How does an antibody grip a surface where an acidic side chain sits among greasy ones, on a loop whose backbone also offers hydrogen bonds? Covering hydrophobic groups is generally favorable, but polar groups stripped of water need new partners. That was the problem posed by this site on the intracellular proteinase inhibitor BsuPI domain-containing protein from Gemmatimonadaceae bacterium 'strain 318'.

The target sequence, possibly one domain of the protein, was: MMPRTLVSVLLSALLLAGCADDPLDPLRSIRIEVPSTVTFVEPGPTDVAFVVRNTGRRAVALQHCGESLVVYVDLWGGEEWMQLTEVLCPEALAFTDFAAGAEREGFFRLNFAGPARYRLRIESEDGDITSHAIDLR

The starting antibody Fv was: VH: QVQLQQPGTDLVKPGASVKLSCKASGYTLTNYIAHWVKQRPGQGLEWIGNIYSSGIYINQNEKFKNKATLTVDKSSSTAYMHLSSLTSEDSAVYYCAIYYRPRLYWGQGTTLTVSS VL: DIVMTQSQKFMSTSVGDRVSVTCKASQNISKYLAWYQQKPGQSPKALIYSASKRLSGVPDRFTGSGSGTDFTLTISDVQSEDLTEYFCEQYYNFPRTFGGGTKLEIK

Predicted structure:
């Protein structure tokens, strides 16, 4: 049985909160905090933690399935990002307010098969919000 | 609403190869994931693998790595599975299942009979 | 590979009963568990994902529960169309694997 071990580079895993309150671009207040690199200790699946924060003063409508915020994992294919996650939503997917100051924690699973580049993505009515790239080494 | 079309039956001789198809109708799909599942009579379901709509990313059950090859024709929204060196143990119903968010759609299955 | 075990291959029940189908994973799979219904001659139909979330169009008499290694599909007020076969599937790790199935039969 392969152990599920997450090993992260300790520095700069989180985006700094700043002046994210831009009334002309409310999506800038939404931050997806991820480690910049992940190093597998062993072959096998690894959970990578993330946090989604609304650092602004206004709610932003983000895609939900019921009450659950939908977060996609994408893989870089060299020319385009490809969605990896299979989100099944019995309710219709809907854009629902993600309140000012709100936080949601989660994790996603990576199977190591070699060097790869990932990102997290959230959809809103006005476009996508993406994390910084996550390099698997 | 996505509907998947699989040929209903296929009869082949041992040692031959076959290419099974799974075609989405109604819409030209982008950004989907095609899965293949094997079911022998009176037995459970076996996941063979999946392929992303780009045709580049494939996850495959090691049990089938020398048996099945997965491909996609992006222009026709058709997923393919090539089965090689057929034996009687390959006689089964083969389902495709396409994830096209936020739903998973199942084909009706192709009944493959490998008969000498 | 993660082995999914449905210890009861057959279960007898009557219309109107409450029945529970169990599924055990060989390791912790969190909530990455789906339930399928399959009628003879038909493709599988997904009922439940994420251990407890019903898919669209699935009657509320179907409920899923559990996490970790032990999972249950409960059918309250069994209907005649429910007397068919049920499979669990883990999608925690590749390869995805299915339980051996549990067939509900009339008592």
């Amino acid at each position: 049985m392969m152990p599920r071990t997450l090993v992260s580079v300790l520095l700069s895993a989180l985006l700094l909160a700043g002046c994210a309150d831009d009334p002309l671009d409310p999506l800038r207040s939404i931050r997806i905090e991820v480690p910049s690199t992940v190093t597998f200790v062993e072959p096998g699946p690894t959970d990578v933690a993330f946090v989604v924060r609304n650092t602004g003063r206004r709610a932003v409508a983000l895609q939900h399935c019921g009450e659950s915020l939908v977060v996609y994992v994408d893989l870089w294919g060299g020319e385009e990002w490809m969605q990896l996650t299979e989100v099944l939503c019995p309710e219709a997917l809907a854009f629902t307010d993600f309140a000012a100051g709100a936080e949601r924690e989660g994790f996603f699973r990576l199977n190591f098969a070699g060097p790869a580049r990932y990102r997290l993505r959230i959809e809103s009515e006005d476009g996508d919000i993406t994390s910084h790239a996550i390099d698997l080494r | 609403q996505v509907q998947l079309q699989q040929p209903g039956t296929d009869l082949v001789k041992p040692g031959a190869s076959v290419k099974l198809s799974c075609k989405a109708s109604g819409y030209t799909l982008t950004n989907y994931i095609a899965h293949w599942v094997k079911q022998r009579p009176g037995q459970g379901l076996e996941w063979i693998g999946n392929i992303y709509s780009s045709g580049i990313y494939i996850n495959q059950n090691e049990k089938f790595k020398n048996k099945a090859t997965l491909t996609v024709d992006k222009s026709s929204s058709t997923a393919y599975m090539h089965l090689s060196s057929l034996t009687s143990e390959d006689s089964a119903v083969y389902y495709c299942a396409i994830y096209y968010r936020p739903r998973l759609y199942w084909g009706q299955g192709t009944t493959l009979t490998v008969s000498s | 590979d993660i082995v999914m075990t449905q210890s009861q291959k057959f279960m007898s029940t009557s219309v109107g009963d409450r029945v529970s189908v169990t599924c055990k994973a060989s390791q912790n799979i969190s909530k990455y568990l789906a339930w399928y219904q399959q009628k003879p001659g038909q493709s599988p139909k997904a009922l439940i994902y994420s251990a407890s979330k019903r898919l669209s169009g699935v009657p509320d008499r179907f409920t899923g529960s559990g996490s970790g290694t032990d999972f249950t599909l409960t059918i309250s007020d069994v209907q005649s169309e429910d007397l068919t076969e049920y499979f669990c599937e883990q999608y925690y790790n590749f390869p995805r694997t299915f339980g051996g199935g549990t067939k509900l039969e009339i008592k």

Every structure and binding outcome here came from computation, not experiment. Numbering is sequential along each chain, and antibody residues are marked VH or VL, while the rest are the target's.

At the start, target Glu86 met VH His35 and VL Lys96's predecessor in the sequence, VL Arg96. That starting Fv served as the first working design, the one each new design was built on and compared with until something better replaced it.

## Design 1: Both chains at once

We began with VH Ile58 to Val, VH Pro102 to Val, VL Asn93 to Lys and VL Arg96 to Lys. Together they were predicted to diminish binding.

VH Pro102 had touched Leu93 and shared a backbone hydrogen bond with Cys89, VL Asn93 had rested on Pro45, and VL Arg96 had paired with Glu86. The new complex could not be modelled reliably, so no single substitution could be blamed.

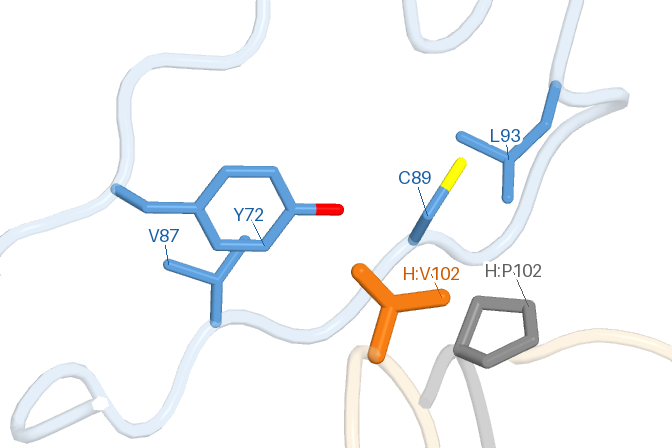
VH Pro102 to Val is shown with the old side chain gray, the new one orange, and target Tyr72, Cys89 and Leu93 blue. Throughout, dashed lines are the polar contacts of just the one model drawn; the discussion ignores those that don't recur across predictions.

## Design 2: Around VH Tyr99

Combining VH Ser53 to Glu, VH Ser54 to Ala, VH Tyr99 to Phe and VH Leu104 to His was predicted to destabilize the complex.

The serines had lain by Met82. VH Tyr99 had covered Glu86 through Leu88 and hydrogen-bonded to the Val87 backbone, while VH Leu104 grazed Leu88. Losing the tyrosine hydroxyl or putting a polar ring near Leu88 may have hurt, but no dependable structure emerged.

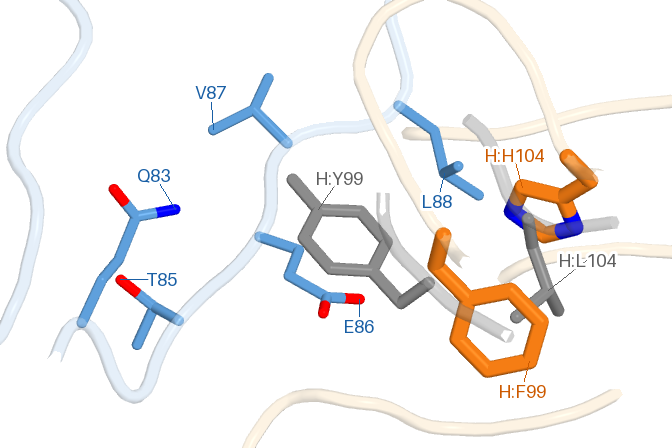
VH Tyr99 to Phe and VH Leu104 to His appear with target Glu86, Val87 and Leu88.

## Design 3: Two aromatic positions

VH Tyr52 to Phe, paired with VL Phe94 to Ile, was predicted to diminish binding.

The tyrosine had leaned on Leu84 and hydrogen-bonded to its backbone, whereas VL Phe94 only brushed Asn111. The missing hydroxyl was a plausible cost, though the new binding geometry was uncertain.

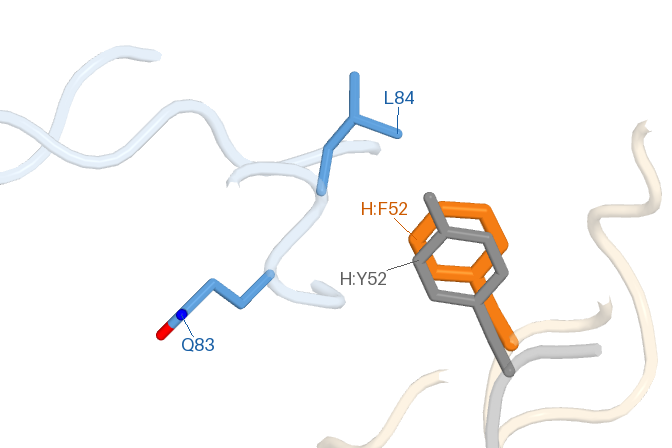
VH Tyr52 to Phe is drawn beside target Gln83 and Leu84.

## Design 4: The second VH loop

Next came VH Ser54 to Asn and VH Tyr57 to His, which were predicted to boost binding.

The asparagine kept serine's contact with Met82. The histidine stayed against Leu75 but gave up tyrosine's packing with Gly77 and Met82, and its hydrogen bonds to the Trp76 and Gly77 backbone. These contacts did not explain the gain. Both substitutions entered the working design.

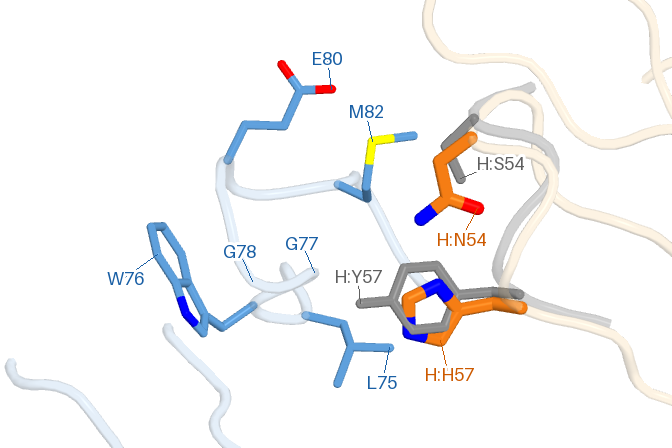
VH Tyr57 to His and VH Ser54 to Asn appear with target Leu75, Trp76, Gly77 and Met82.

## Design 5: VH Arg101 and the second VL loop

VH Arg101 to Pro arrived with VL Arg54 to Trp, VL Leu55 to Phe and VL Ser56 to Asn. The set was predicted to destabilize the complex severely.

The VL residues had merely skimmed Pro90. VH Arg101, despite lying near the like-charged Arg121, had formed a salt bridge with Glu123 and a hydrogen bond to Tyr72. Proline's side chain can supply neither, a possible explanation that no reliable model was available to check.

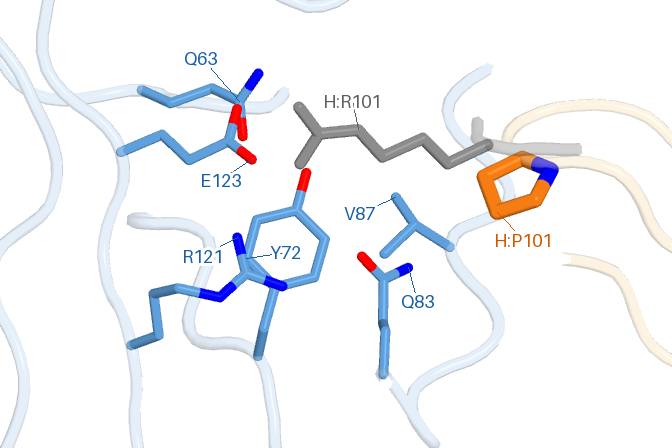
VH Arg101 to Pro is shown among target Tyr72, Arg121 and Glu123.

## Design 6: A charge reversal and an amide

The pairing of VH Arg103 to Glu with VL Tyr49 to Gln was predicted to diminish binding.

The arginine had hardly reached Leu88 and Cys89, and the glutamate settled against Pro90. The glutamine kept tyrosine's contact with Leu88 and added a hydrogen bond to its backbone, but lost Pro90. In this setting, the new contacts apparently did not repay what was removed.

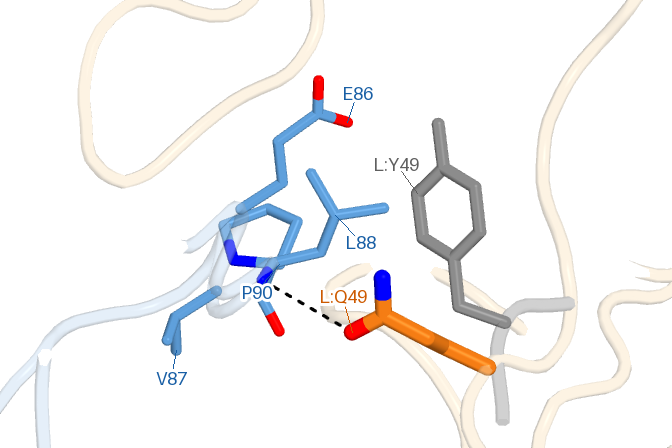
VL Tyr49 to Gln appears alongside target Leu88 and Pro90.

## Design 7: Two VL tyrosines

Changing VL Tyr49 to Trp and VL Tyr91 to Arg was predicted to destabilize the complex.

Tryptophan held Leu88 but not Pro90, and VL Leu55 gained contact with Leu88. The new arginine, at a previously unengaged position, formed a salt bridge with Glu86 while VL Arg96 lost its own. The added charge seemed to displace an existing partner instead of reinforcing it.

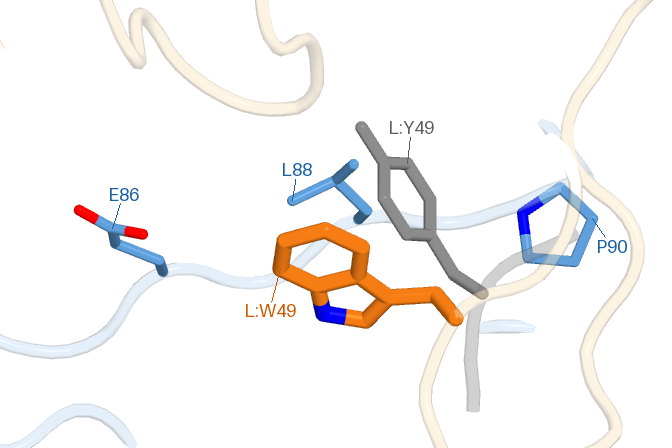
VL Tyr49 to Trp is drawn with target Glu86, Leu88 and Pro90.

## Design 8: Moving a positive charge

VH Ser53 to Lys and VH Arg103 to Asn were predicted to diminish binding sharply.

Both original residues had made only glancing contacts, the serine with Met82 and the arginine with Leu88 and Cys89. These did not account for so large a loss, and the altered antibody could not be placed with confidence.

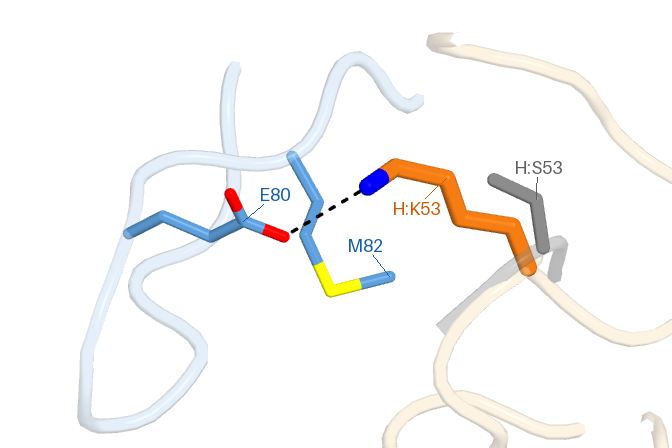
VH Ser53 to Lys is shown near target Glu80 and Met82.

## Design 9: Larger rings and new charges

This design combined VH Asn54 to Lys, VH His57 to Trp, VH Pro102 to Phe and VL Tyr92 to Glu. It was predicted to destabilize the complex greatly.

The VH positions had contacted Met82, Leu75 and Leu93, respectively, and VL Tyr92 had both packed against and hydrogen-bonded to Arg109. Crowding by the larger rings or loss of that tyrosine might have mattered, but there was no trustworthy structure to consult.

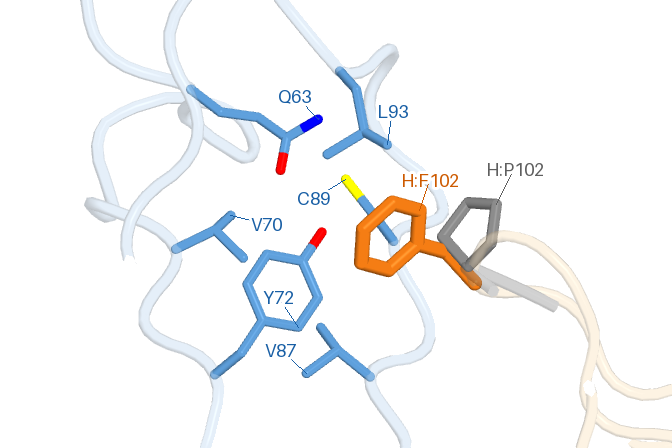
VH Pro102 to Phe appears among target Tyr72, Cys89 and Leu93.

## Design 10: Small side chains and a lysine

VH Ile58 to Ala, VH Pro102 to Val, VL Lys31 to Ser and VL Arg96 to Lys were together predicted to stabilize the complex. All four joined the working design.

Valine preserved the Cys89 backbone hydrogen bond and the Leu93 contact, and extended its packing to Tyr72, Leu88 and Cys89, as might suit a compact hydrophobic group. VL Lys96 maintained the Glu86 salt bridge, while VH 58 and VL 31 made no steady contact before or after. Elsewhere, VH Asn31 engaged Met82 and Gln83, although VH Tyr99 let go of Val87 and VH Arg101 stopped packing against Tyr72.

The same valine and lysine had appeared in design 1, so the accompanying substitutions evidently mattered.

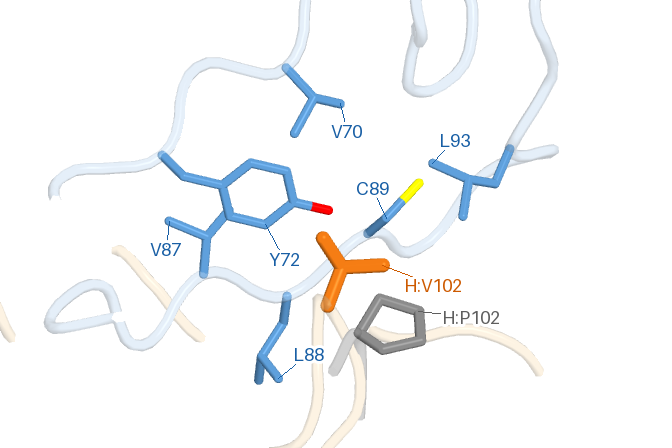
VH Pro102 to Val is drawn with target Tyr72, Leu88, Cys89 and Leu93.

## Design 11: Around target Cys89

VH Val102 to Thr, VH Arg103 to Lys, VL Tyr49 to Glu and VL Tyr91 to Val followed, and were predicted to diminish binding.

Threonine, similar to valine in shape but polar, retained Tyr72 and Leu93 while losing Leu88 and Cys89. Hydrogen bonds to the target backbone vanished at VH 102, VH 103 and VL 49, as did the salt bridge from VH Arg101 to Glu123. VL 91 lost a faint touch on Arg109. New hydrogen bonds from VH Tyr99 apparently could not compensate.

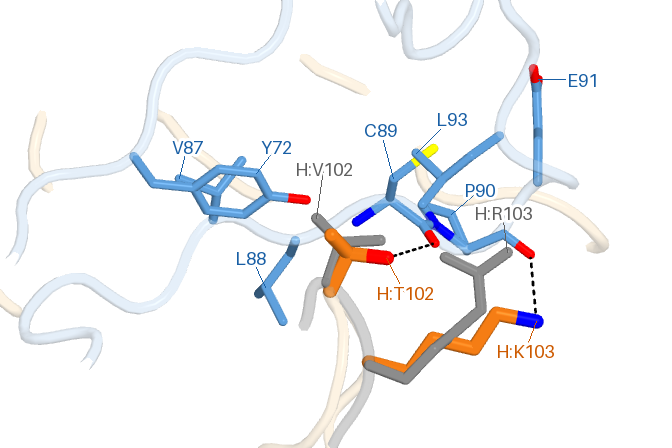
VH Val102 to Thr and VH Arg103 to Lys appear with target Tyr72, Leu88, Cys89 and Leu93.

## Design 12: Two VH loops

Two reversions, VH Asn54 to Ser and VH His57 to Tyr, accompanied VH Arg103 to Leu and VH Leu104 to Ile. The combination was predicted to destabilize the complex markedly.

It undid the earlier favorable pair near Met82 and Leu75, removed an arginine that bonded to the Cys89 backbone, and shifted a hydrophobic branch near Leu88. Without a credible bound arrangement, the cause remained open.

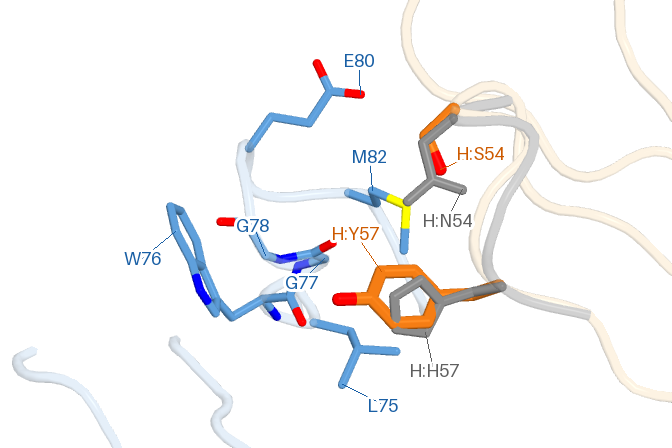
VH His57 to Tyr and VH Asn54 to Ser are overlaid on the earlier design's pose, beside target Leu75, Gly77 and Met82.

## Design 13: VH 103 and VL 49

VH Arg103 to Glu and VL Tyr49 to Gln, the pair from design 6, were now predicted to boost binding. Both were carried forward.

Glutamate surrendered arginine's hydrogen bond to Cys89 and only grazed Leu88. Glutamine lost Pro90, but lay against Val87 and Leu88 and bonded to the backbones of both Glu86 and Leu88. An amide can donate and accept hydrogen bonds, which suits an exposed backbone. The Glu86 bond had been absent in design 6, suggesting that the substitutions adopted since had changed the fit.

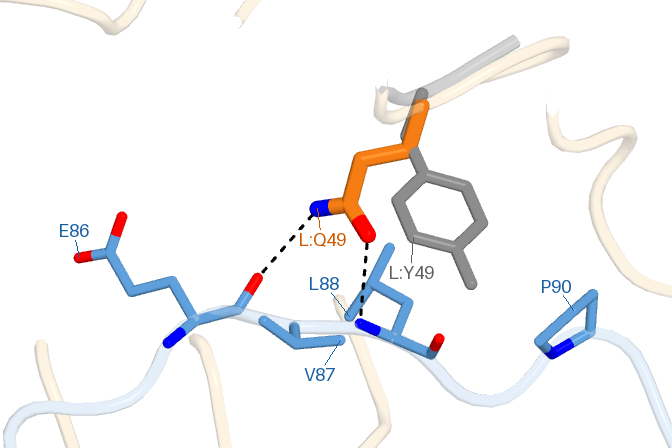
VL Tyr49 to Gln is shown along target Glu86, Val87 and Leu88.

## Design 14: An isomer and an indole

Together, VH Ile33 to Leu and VH Arg101 to Trp were predicted to diminish binding steeply.

The isoleucine had touched Leu84 and Glu86, while the arginine paired with Glu123 and bonded through its backbone to Gln83. As in design 5, losing that charge pair was a reasonable suspect, though the substitution was not isolated and the new geometry was unresolved.

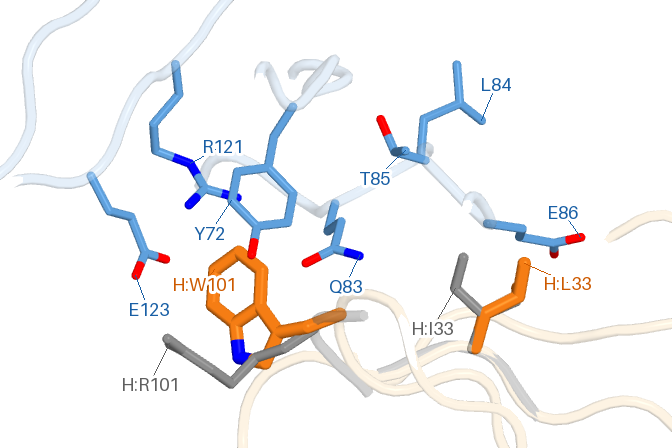
VH Arg101 to Trp and VH Ile33 to Leu are laid onto the earlier design's pose, with target Gln83, Leu84, Glu86 and Glu123.

## Design 15: An acid and a thioether

With VH Tyr52 to Glu and VL Arg54 to Met, the design was predicted to destabilize the complex substantially.

The arginine had scarcely met Pro90, but the tyrosine had covered Met82 and Leu84. A carboxylate would probably suit those greasy neighbors poorly, although no convincing model showed where it went.

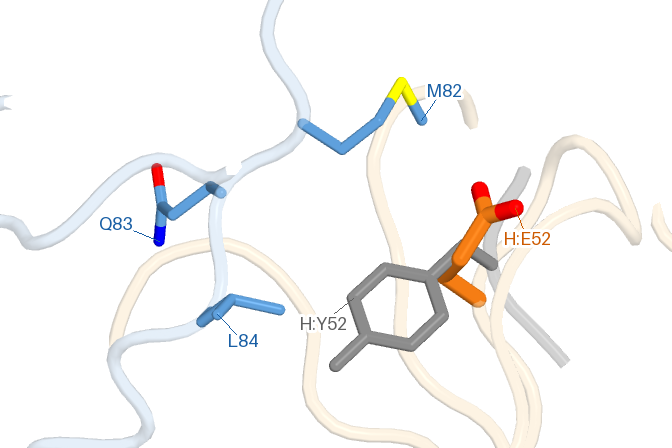
VH Tyr52 to Glu appears beside target Met82, Gln83 and Leu84.

## Design 16: Around target Leu88

VH Leu104 to Gly and VL Gln49 to Tyr were predicted to diminish binding greatly.

Glycine, lacking a side chain, abandoned leucine's contact with Leu88. Tyrosine kept the packing and backbone bond at Leu88 but lost Val87 and the Glu86 backbone bond. VH His35 gained packing against Glu86, seemingly too little to offset those losses.

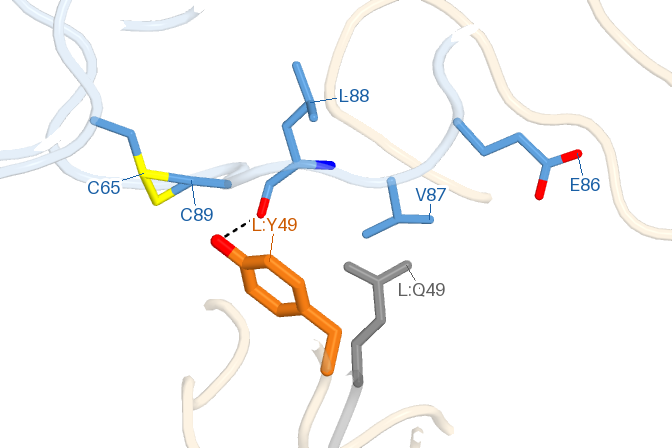
VL Gln49 to Tyr is drawn with target Glu86, Val87 and Leu88.

## Design 17: The third VH loop and VL 49

Here VH Tyr99 to Gln, VH Glu103 to Arg and VH Leu104 to His joined VL Gln49 to Tyr. They were predicted to destabilize the complex strongly.

VH Gln99 traded packing against Glu86 and Leu88 for a hydrogen bond to the Thr85 backbone. VH Arg103 bonded to the Cys89 and Glu91 backbones, VH His104 still touched Leu88, and VL Tyr49 again lacked the Glu86 bond. Contacts also shifted elsewhere, but the new hydrogen bonds perhaps could not repay poorer hydrophobic cover around Leu88.

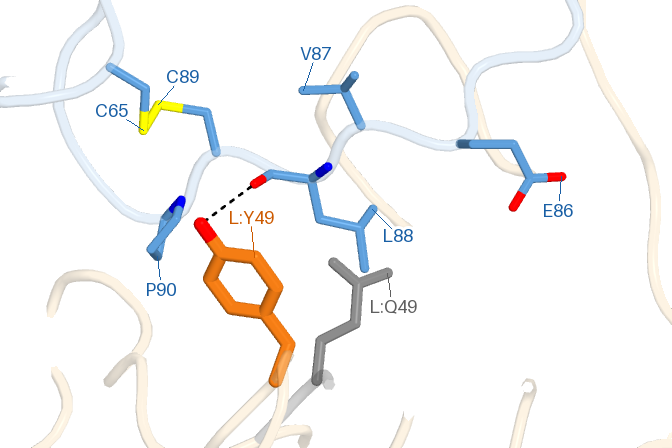
VL Gln49 to Tyr is shown beside target Glu86, Val87, Leu88 and Pro90.

## What the predictions favored

Design 13 was the best overall, with a confidently modelled interface and far better predicted binding than the start. It carried VH Ser54 to Asn, VH Tyr57 to His, VH Ile58 to Ala, VH Pro102 to Val, VH Arg103 to Glu, VL Lys31 to Ser, VL Tyr49 to Gln and VL Arg96 to Lys.

Its sequence was: VH: QVQLQQPGTDLVKPGASVKLSCKASGYTLTNYIAHWVKQRPGQGLEWIGNIYSNGIHANQNEKFKNKATLTVDKSSSTAYMHLSSLTSEDSAVYYCAIYYRVELYWGQGTTLTVSS VL: DIVMTQSQKFMSTSVGDRVSVTCKASQNISSYLAWYQQKPGQSPKALIQSASKRLSGVPDRFTGSGSGTDFTLTISDVQSEDLTEYFCEQYYNFPKTFGGGTKLEIK

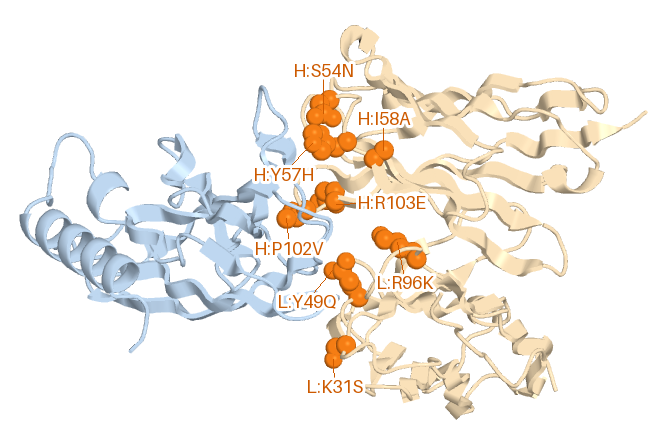
The whole final complex shows the target in pale blue and the antibody in pale orange, with substituted side chains as orange spheres.

Because substitutions always came in groups, each positional preference remained an inference. The predictions favored hydrophobic cover for Leu88 from VH Tyr99, VH Leu104 and VL Leu55, with a compact VH Val102 also reaching Tyr72 and Leu93. They favored an aromatic VH Tyr52 over Met82 and Leu84, alongside VH Asn54 and VH His57.

The preferred polar partners were VH His35 and a positive side chain at VL 96 for Glu86, and VH Arg101 for Glu123. The target loop's backbone was met by the main chain of VH 102 and the amide of VL Gln49, the latter favored together with VH Glu103 and only in the later background.

The predictions disfavored designs that removed VH Arg101 or the tyrosines at VH 52 and VH 99, replaced VH Leu104, put a bulky or polar residue at VH 102, or brought a competing positive charge to Glu86. Extra hydrogen bonds alone were no guarantee: the favored design satisfied the loop's polar groups while keeping its hydrophobic side chains covered.